Ferrous iron transport protein A from Anaerospora poses a problem of mixed chemistry. The site runs across beta strands and neighbouring loops, where aliphatic side chains lie beside acidic and basic ones, so a binder has to cover nonpolar surface while leaving each charge a partner or access to water. All structures and binding outcomes described here are computed, and none has been measured in a laboratory.

The target sequence is: MDDVMPLTLLKRGDKAIVASLEPLTAAHFSKLSAFGILPDVLVCVVQSSPAVILQIDYTKVALDRRIAQGIMVVKLRK

The starting binder, a 125-residue nanobody, is: QVQLVESGGGSVQAGGSLRLSCAASGTTLGDYAVGWFRQAPGKEREGVAALRAVLGRTYYADSVKGRFTVSLDNAKNTVYLQMNSLKPEDTALYYCAAMRSLFSGLARESNVLYWGQGTQVTVSA

Backbone model:
């Protein structure tokens, strides 16, 4: 298993696989899963600040950085 | 243009071994959950073995656990299926697949983005 890190350490253009959402509250779990952010999902970082914007398939999802810090990912190589 | 090309199929006696290979072009297999499905005559296609390499997550059908091993070589962009202790009921057309995910730990056709053409495995008694 490759190194797991918070989503917020990724830069624009990085791709990653969601590894865990365990640091998040149950309410945040529910909202993220409704947006399709779940373990084993591929995400691409469109923007890392001031808010995090992710591309998931054809959808862009904007997240507060505090919430994004609880999304643990494995970064994919280019 | 994404292509998945299987090889390594053939005929073998029960108890024998075969190794299937699936080389990909036009995409990077490490970005996907990758694995193998099979379809025996008159049956629906079923998931056999798959992995999400970066998460260390694997799936094996109950009928093949302990006998089959799936692996990915990122440098060669190739997924393998090592099949040991083969039985006549393993006879099928085997397909390589690249999937969005192994959500719930299952290899499901609805998650498949790219299919290979299939390679025949025949196991005689």
């Amino acid at each position: 298993m490759d190194d797991v890190m918070p989503l917020t350490l990724l830069k624009r253009g990085d791709k990653a696989i969601v590894a865990s959402l365990e640091p998040l509250t149950a309410a945040h779990f529910s909202k993220l899963s409704a947006f399709g952010i779940l373990p084993d999902v591929l995400v691409c970082v469109v923007q890392s600040s001031p808010a995090v914007i992710l591309q998931i398939d054809y959808t862009k999802v904007a997240l507060d950085r505090r919430i994004a810090q609880g999304i643990m990912v494995v970064k994919l190589r280019k | 243009q994404v292509q998945l090309v299987e090889s390594g199929g053939g005929s073998v006696q029960a108890g024998g071994s075969l190794r299937l290979s699936c080389a990909a072009s036009g995409t990077t297999l490490g970005d996907y959950a990758v694995g193998w499905f099979r379809q025996a005559p008159g049956k629906e296609r079923e998931g056999v073995a798959a992995l999400r390499a970066v998460l260390g997550r694997t799936y094996y059908a109950d009928s093949v656990k302990g006998r089959f091993t799936v692996s990915l070589d990122n440098a060669k962009n190739t997924v393998y299926l090592q099949m040991n202790s083969l039985k006549p009921e393993d006879t099928a057309l085997y397909y390589c697949a690249a999937m969005r995910s192994l959500f719930s730990g299952l290899a499901r056709e609805s998650n498949v983005l790219y299919w290979g053409q299939g390679t025949q495995v025949t196991v005689s008694a």

Numbering is sequential along each chain and follows no antibody scheme. In the starting model, the binder's D31 in CDR1 forms a salt bridge with target K15 and rests against target L76. In CDR2, R52 pairs with target D40, while V54 and L55 cover the nonpolar patch around target I17. From CDR3, S101 and L102 also meet target D40.

## Design 1: V54, L55 and R100

The replacements V54→M and L55→G in CDR2, with R100→H in CDR3, greatly reduce predicted binding. Beforehand, V54 lies against target I17 and L76, L55 covers target I17, A19 and D40, and R100 only grazes the target. The variant has no reliable placement, so its contacts are unknown. Removing the leucine side chain plausibly uncovers nonpolar surface, but the three effects cannot be separated. The starting design stays.

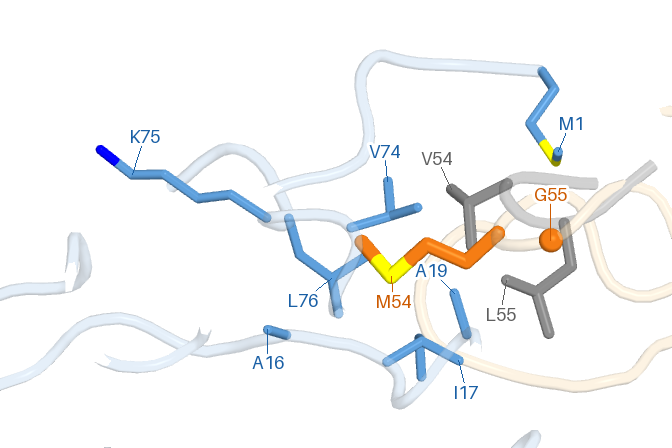
V54→M and L55→G, laid onto the earlier design's pose near target I17, A19 and L76, with old side chains gray, new ones orange and target residues blue. The close-ups each come from a single predicted structure, whose polar contacts are dashed; the discussion ignores those that don't recur across predictions.

## Design 2: R57, L102 and F103

Combining R57→I in CDR2 with L102→A and F103→M in CDR3 leaves predicted binding far below that of the start. Originally, L102 makes a backbone hydrogen bond to target D40, while binder R57 and F103 merely brush the target. Alanine could in principle keep that bond, so the old contacts do not explain why no dependable complex emerges. The replacements are dropped.

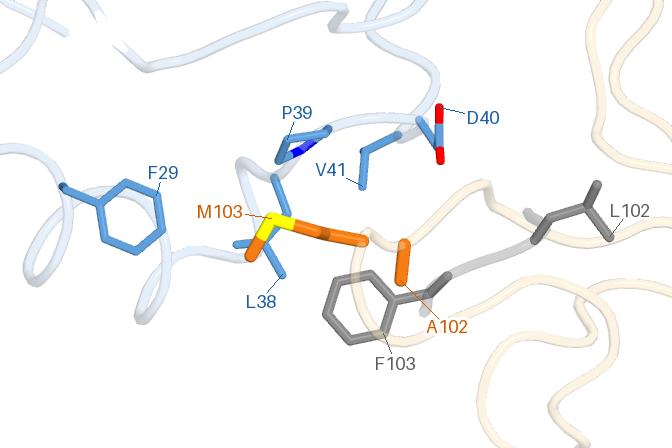
L102→A and F103→M, with target L38, P39, D40 and V41.

## Design 3: R52

On its own, R52→N in CDR2 sharply reduces predicted binding. The arginine lies against target I17 and D40, forming a salt bridge with the D40 side chain and a hydrogen bond to its backbone. Asparagine is shorter and neutral, and probably cannot supply the same combination of reach and charge. The variant cannot be placed with confidence, and R52 stays.

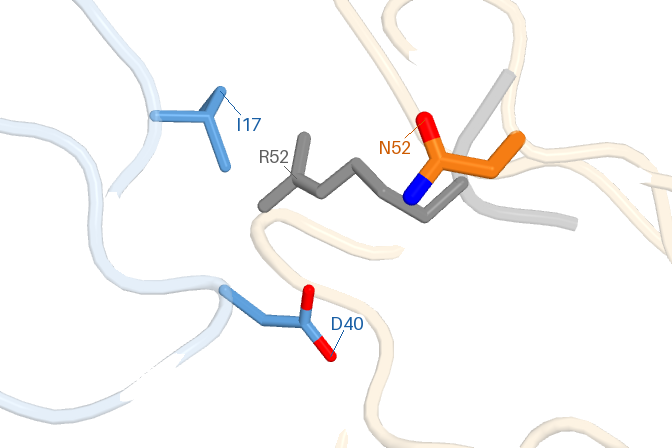
R52→N, with target I17 and D40.

## Design 4: S101

With S101→Y in CDR3, predicted binding is greatly reduced. Serine sits directly against target D40, whereas the tyrosine variant yields no trustworthy arrangement. An aromatic ring may be too bulky where this loop approaches the target so closely. Serine is retained.

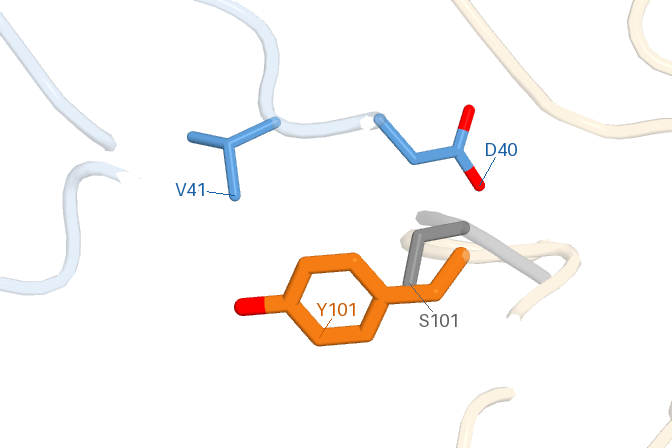
S101→Y, with target D40 and V41.

## Design 5: G30, D31 and R52

G30→V and D31→Q in CDR1, together with R52→L in CDR2, bring a large reduction in predicted binding. G30 scarcely reaches target L76, but D31 and R52 form the salt bridges to target K15 and D40. The variant lacks both charges and has no convincing bound position. Design 3 suggests that losing R52 could be enough, so the CDR1 replacements cannot be judged individually. None is kept.

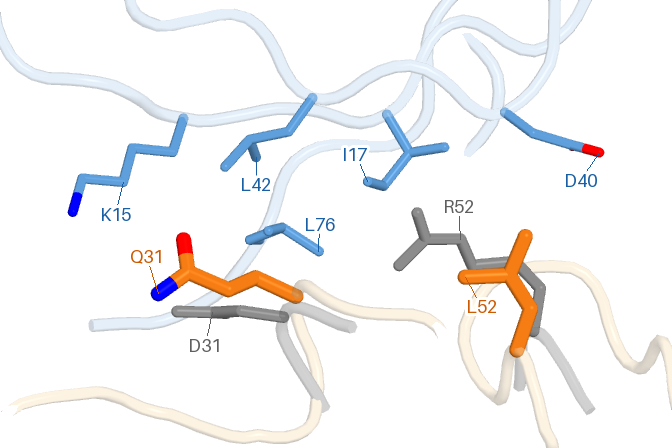
D31→Q and R52→L, with target K15, I17, D40 and L76.

## Design 6: D31

D31→E in CDR1 improves predicted binding over the start. Like aspartate, glutamate forms a salt bridge with target K15 and touches target L76. The partners are the same, so the gain may come from the extra methylene group, which could let the carboxylate meet the lysine in a more relaxed geometry. This becomes the best design so far.

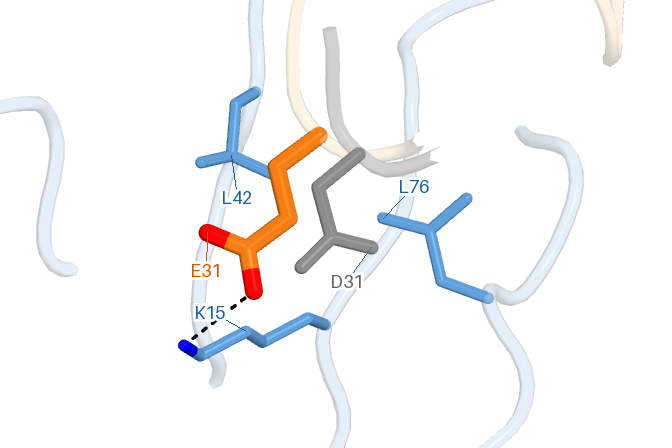
D31→E, with target K15, L42 and L76.

## Design 7: V54

Predicted binding improves when V54→A is added in CDR2. Valine contacts target I17 and L76, while alanine keeps only I17. A gain from less contact suggests that valine is a little crowded here, and that a methyl group lets the surrounding loop settle more comfortably. A54 is carried forward with E31.

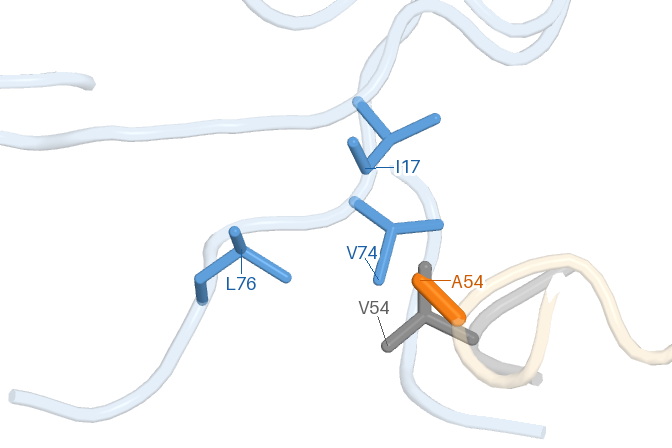
V54→A, with target I17, V74 and L76.

## Design 8: A54

At the same position, A54→L greatly reduces predicted binding relative to the best design so far. Leucine reaches beyond target I17 to V74 and L76, all chemically suitable nonpolar partners. The likely difficulty is size, since a larger side chain can touch more of the target while holding its own neighbours away from their preferred positions. Alanine stays.

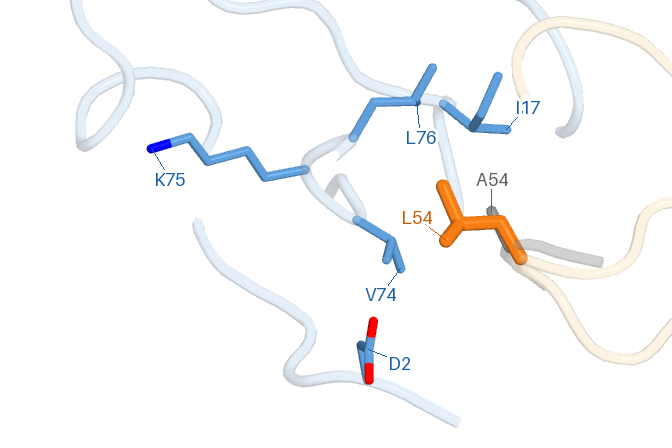
A54→L, with target I17, V74 and L76.

## Design 9: R100

R100→M in CDR3 reduces predicted binding. Although marginal in the starting model, R100 forms a salt bridge with target D57 in the best design so far. Methionine still lies against that loop residue but offers nothing to its negative charge. The charge pairing therefore seems to be the useful part of the contact, and arginine is kept.

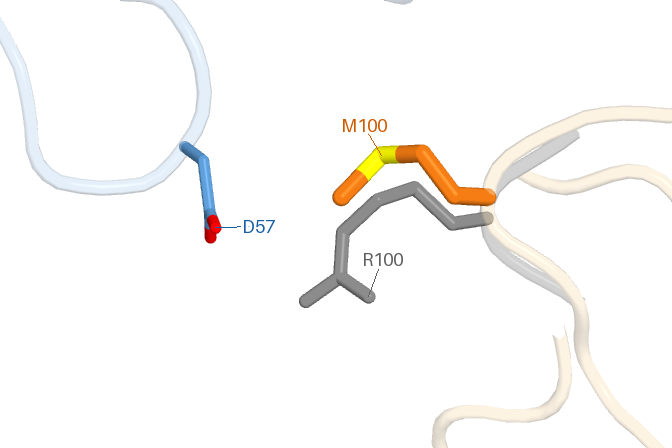
R100→M, with target D57.

## Design 10: F103

After F103→R in CDR3, predicted binding is essentially unchanged. Phenylalanine leans on target V41, whereas arginine finds no lasting partner. The aromatic contact apparently contributes little, or its loss is offset in a way the contacts do not show. With no clear gain, F103 remains.

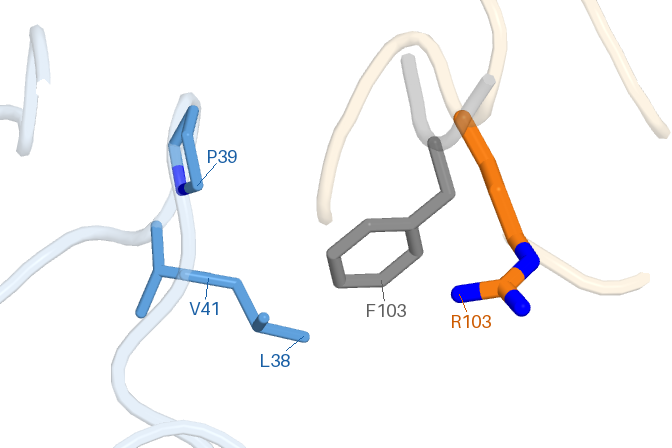
F103→R, with target L38, P39 and V41.

## Design 11: A54

The CDR2 replacement A54→I causes a steep reduction in predicted binding. Like leucine, isoleucine adds target V74 and L76 to the contact with I17. Meanwhile binder F103, in another loop, loses target V41, which hints that the extra bulk shifts the whole nanobody. Alanine now compares favorably with valine, leucine and isoleucine, consistent with limited room, and it is retained.

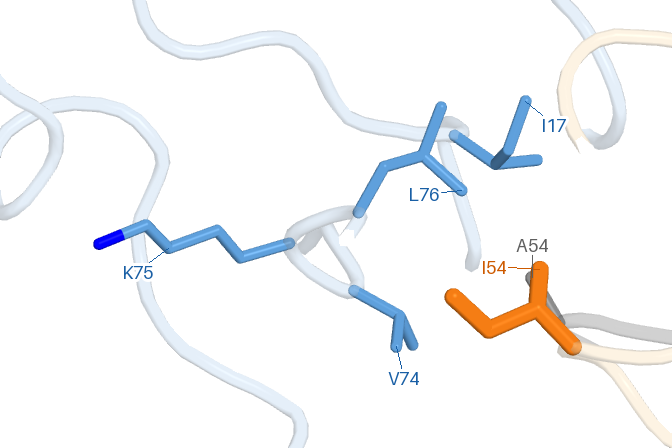
A54→I, with target I17, V74 and L76.

## Design 12: V34, G56 and S104

Together, V34→P in CDR1, G56→D in CDR2 and S104→G in CDR3 improve predicted binding. None of these positions holds a persistent target contact before or after, so direct contacts do not explain the gain. Adding proline and adding or removing glycine alter backbone freedom, which might help present the contacting residues. No single replacement can be credited, and all three enter the best design so far.

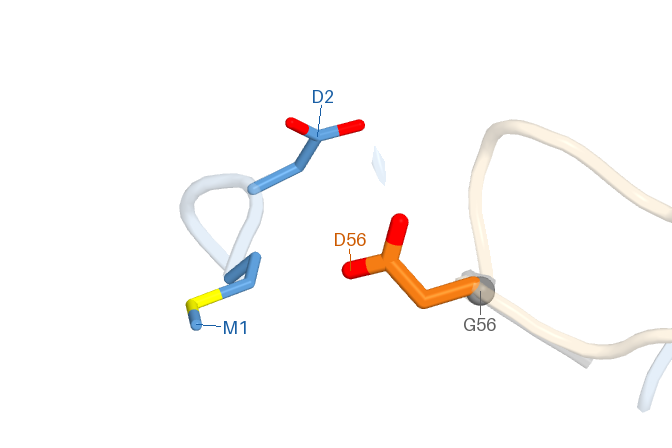
G56→D, with target M1 and D2.

## Design 13: S101

Predicted binding is reduced by S101→R in CDR3. In the best design so far, serine touches target D40 and hydrogen bonds to its backbone. Arginine lies against target L38 and D40 and bonds to the backbone of target P39 instead, while binder F103 loses target V41. As with tyrosine, a large side chain seems to disturb the loop's close fit, even with a charge that complements D40. Serine stays.

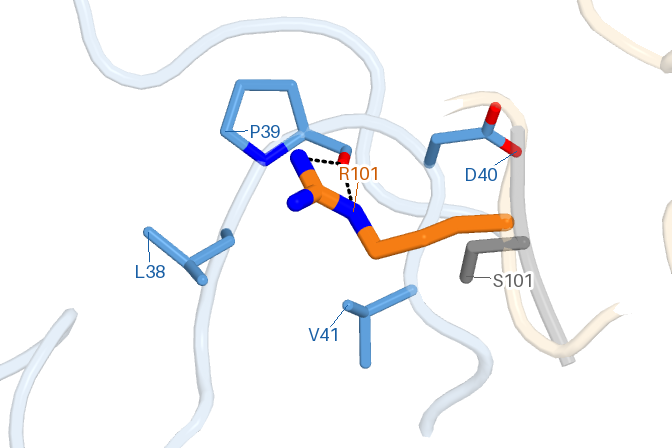
S101→R, with target L38, P39, D40 and V41.

## Design 14: A53, R57 and R100

A53→K and R57→I in CDR2, combined with R100→Y in CDR3, strongly reduce predicted binding. Beforehand, binder A53 has no stable contact, binder R57 just skims target A19, and R100 pairs with target D57. The variant's position on the target is too uncertain to interpret. Losing the salt bridge probably contributes, as in design 9, but the CDR2 replacements may also matter. All three are discarded.

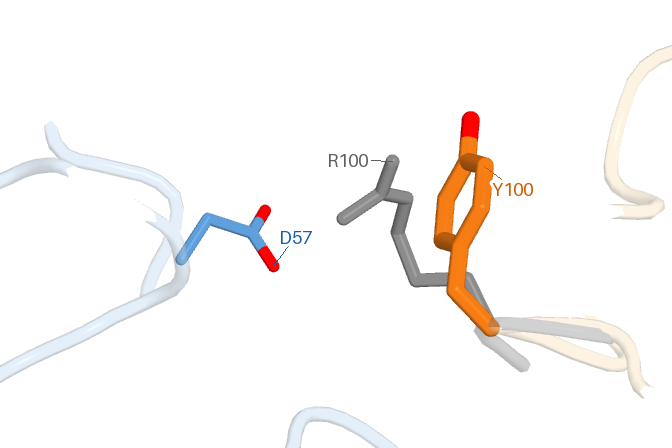
R100→Y, laid onto the earlier design's pose, with target D57.

## Design 15: A107

With A107→I in CDR3, predicted binding falls far below that of the best design so far. Neither residue steadily touches the target, yet contacts disappear elsewhere: binder A54 leaves target V74, S101 loses its hydrogen bond to the target D40 backbone, and F103 leaves target V41. The branched side chain may reshape CDR3 and so change how the binder sits. A107 is kept.

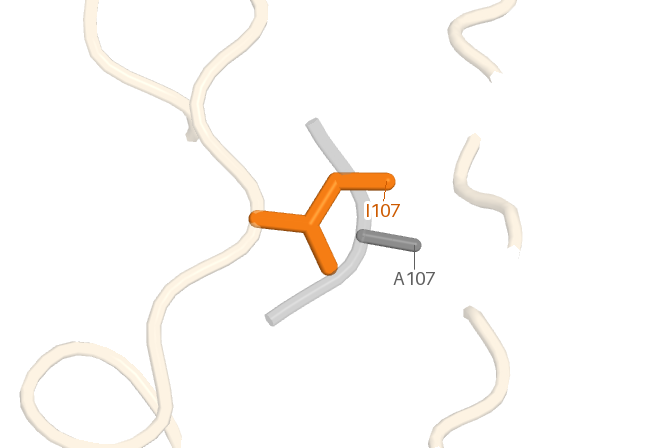
A107→I, with no target residue close enough to be drawn.

## Design 16: R108

R108→L in CDR3 leaves predicted binding about the same. Neither side chain has a consistent target partner, and a new contact between binder L55 and target M1 brings no evident benefit. The positive charge here appears dispensable, but the replacement is not carried forward.

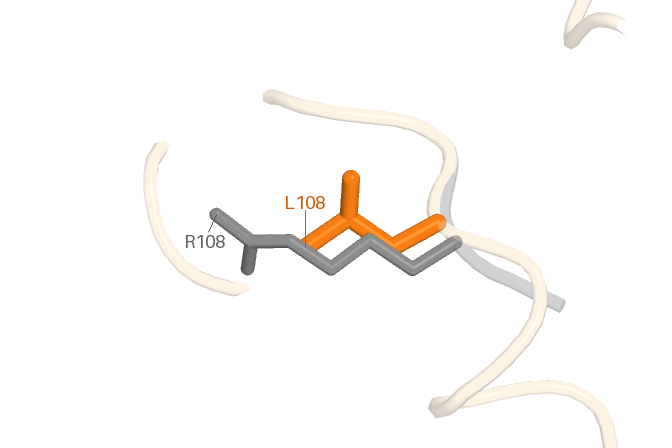
R108→L, with no target residue near enough to be shown.

## The resulting design

The best design overall is design 12, which carries D31→E, V34→P, V54→A, G56→D and S104→G. Its predicted binding is greatly improved over the start, although confidence in the modelled interface is only moderate.

Its sequence is: QVQLVESGGGSVQAGGSLRLSCAASGTTLGEYAPGWFRQAPGKEREGVAALRAALDRTYYADSVKGRFTVSLDNAKNTVYLQMNSLKPEDTALYYCAAMRSLFGGLARESNVLYWGQGTQVTVSA

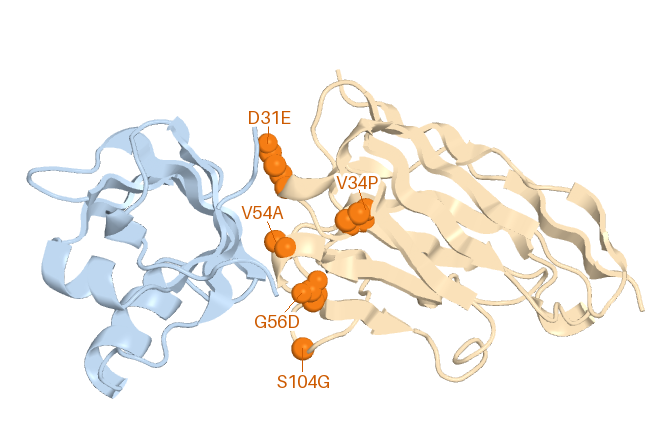
The whole final complex, with the target pale blue, the binder pale orange and the side chains that differ from the start as orange spheres.

## What this target wants

The predictions favor a binder that pairs the site's charges. Glutamate at binder position 31 meets target K15 and lies against target L42 and L76. Arginine at 52 engages both the side chain and backbone of target D40, and arginine at 100 pairs with target D57. Every design that removes either arginine has reduced predicted binding.

On the nonpolar strand surface, the predictions favor alanine at binder position 54, against target I17 and V74. Beside it, L55 covers target I17 and A19, though it is never replaced alone. In CDR3, a small hydrogen-bonding serine at 101 suits target D40, which also bonds to the backbone of binder L102. Binder positions 103 and 108 each tolerate the one replacement tried there in isolation, while P34, D56 and G104 are supported only as a group.

Besides losing the salt bridges, the main thing to avoid in these models is added bulk at binder positions 54, 101 and 107. Small side chains are favored at all three, even where a larger one touches more of the target.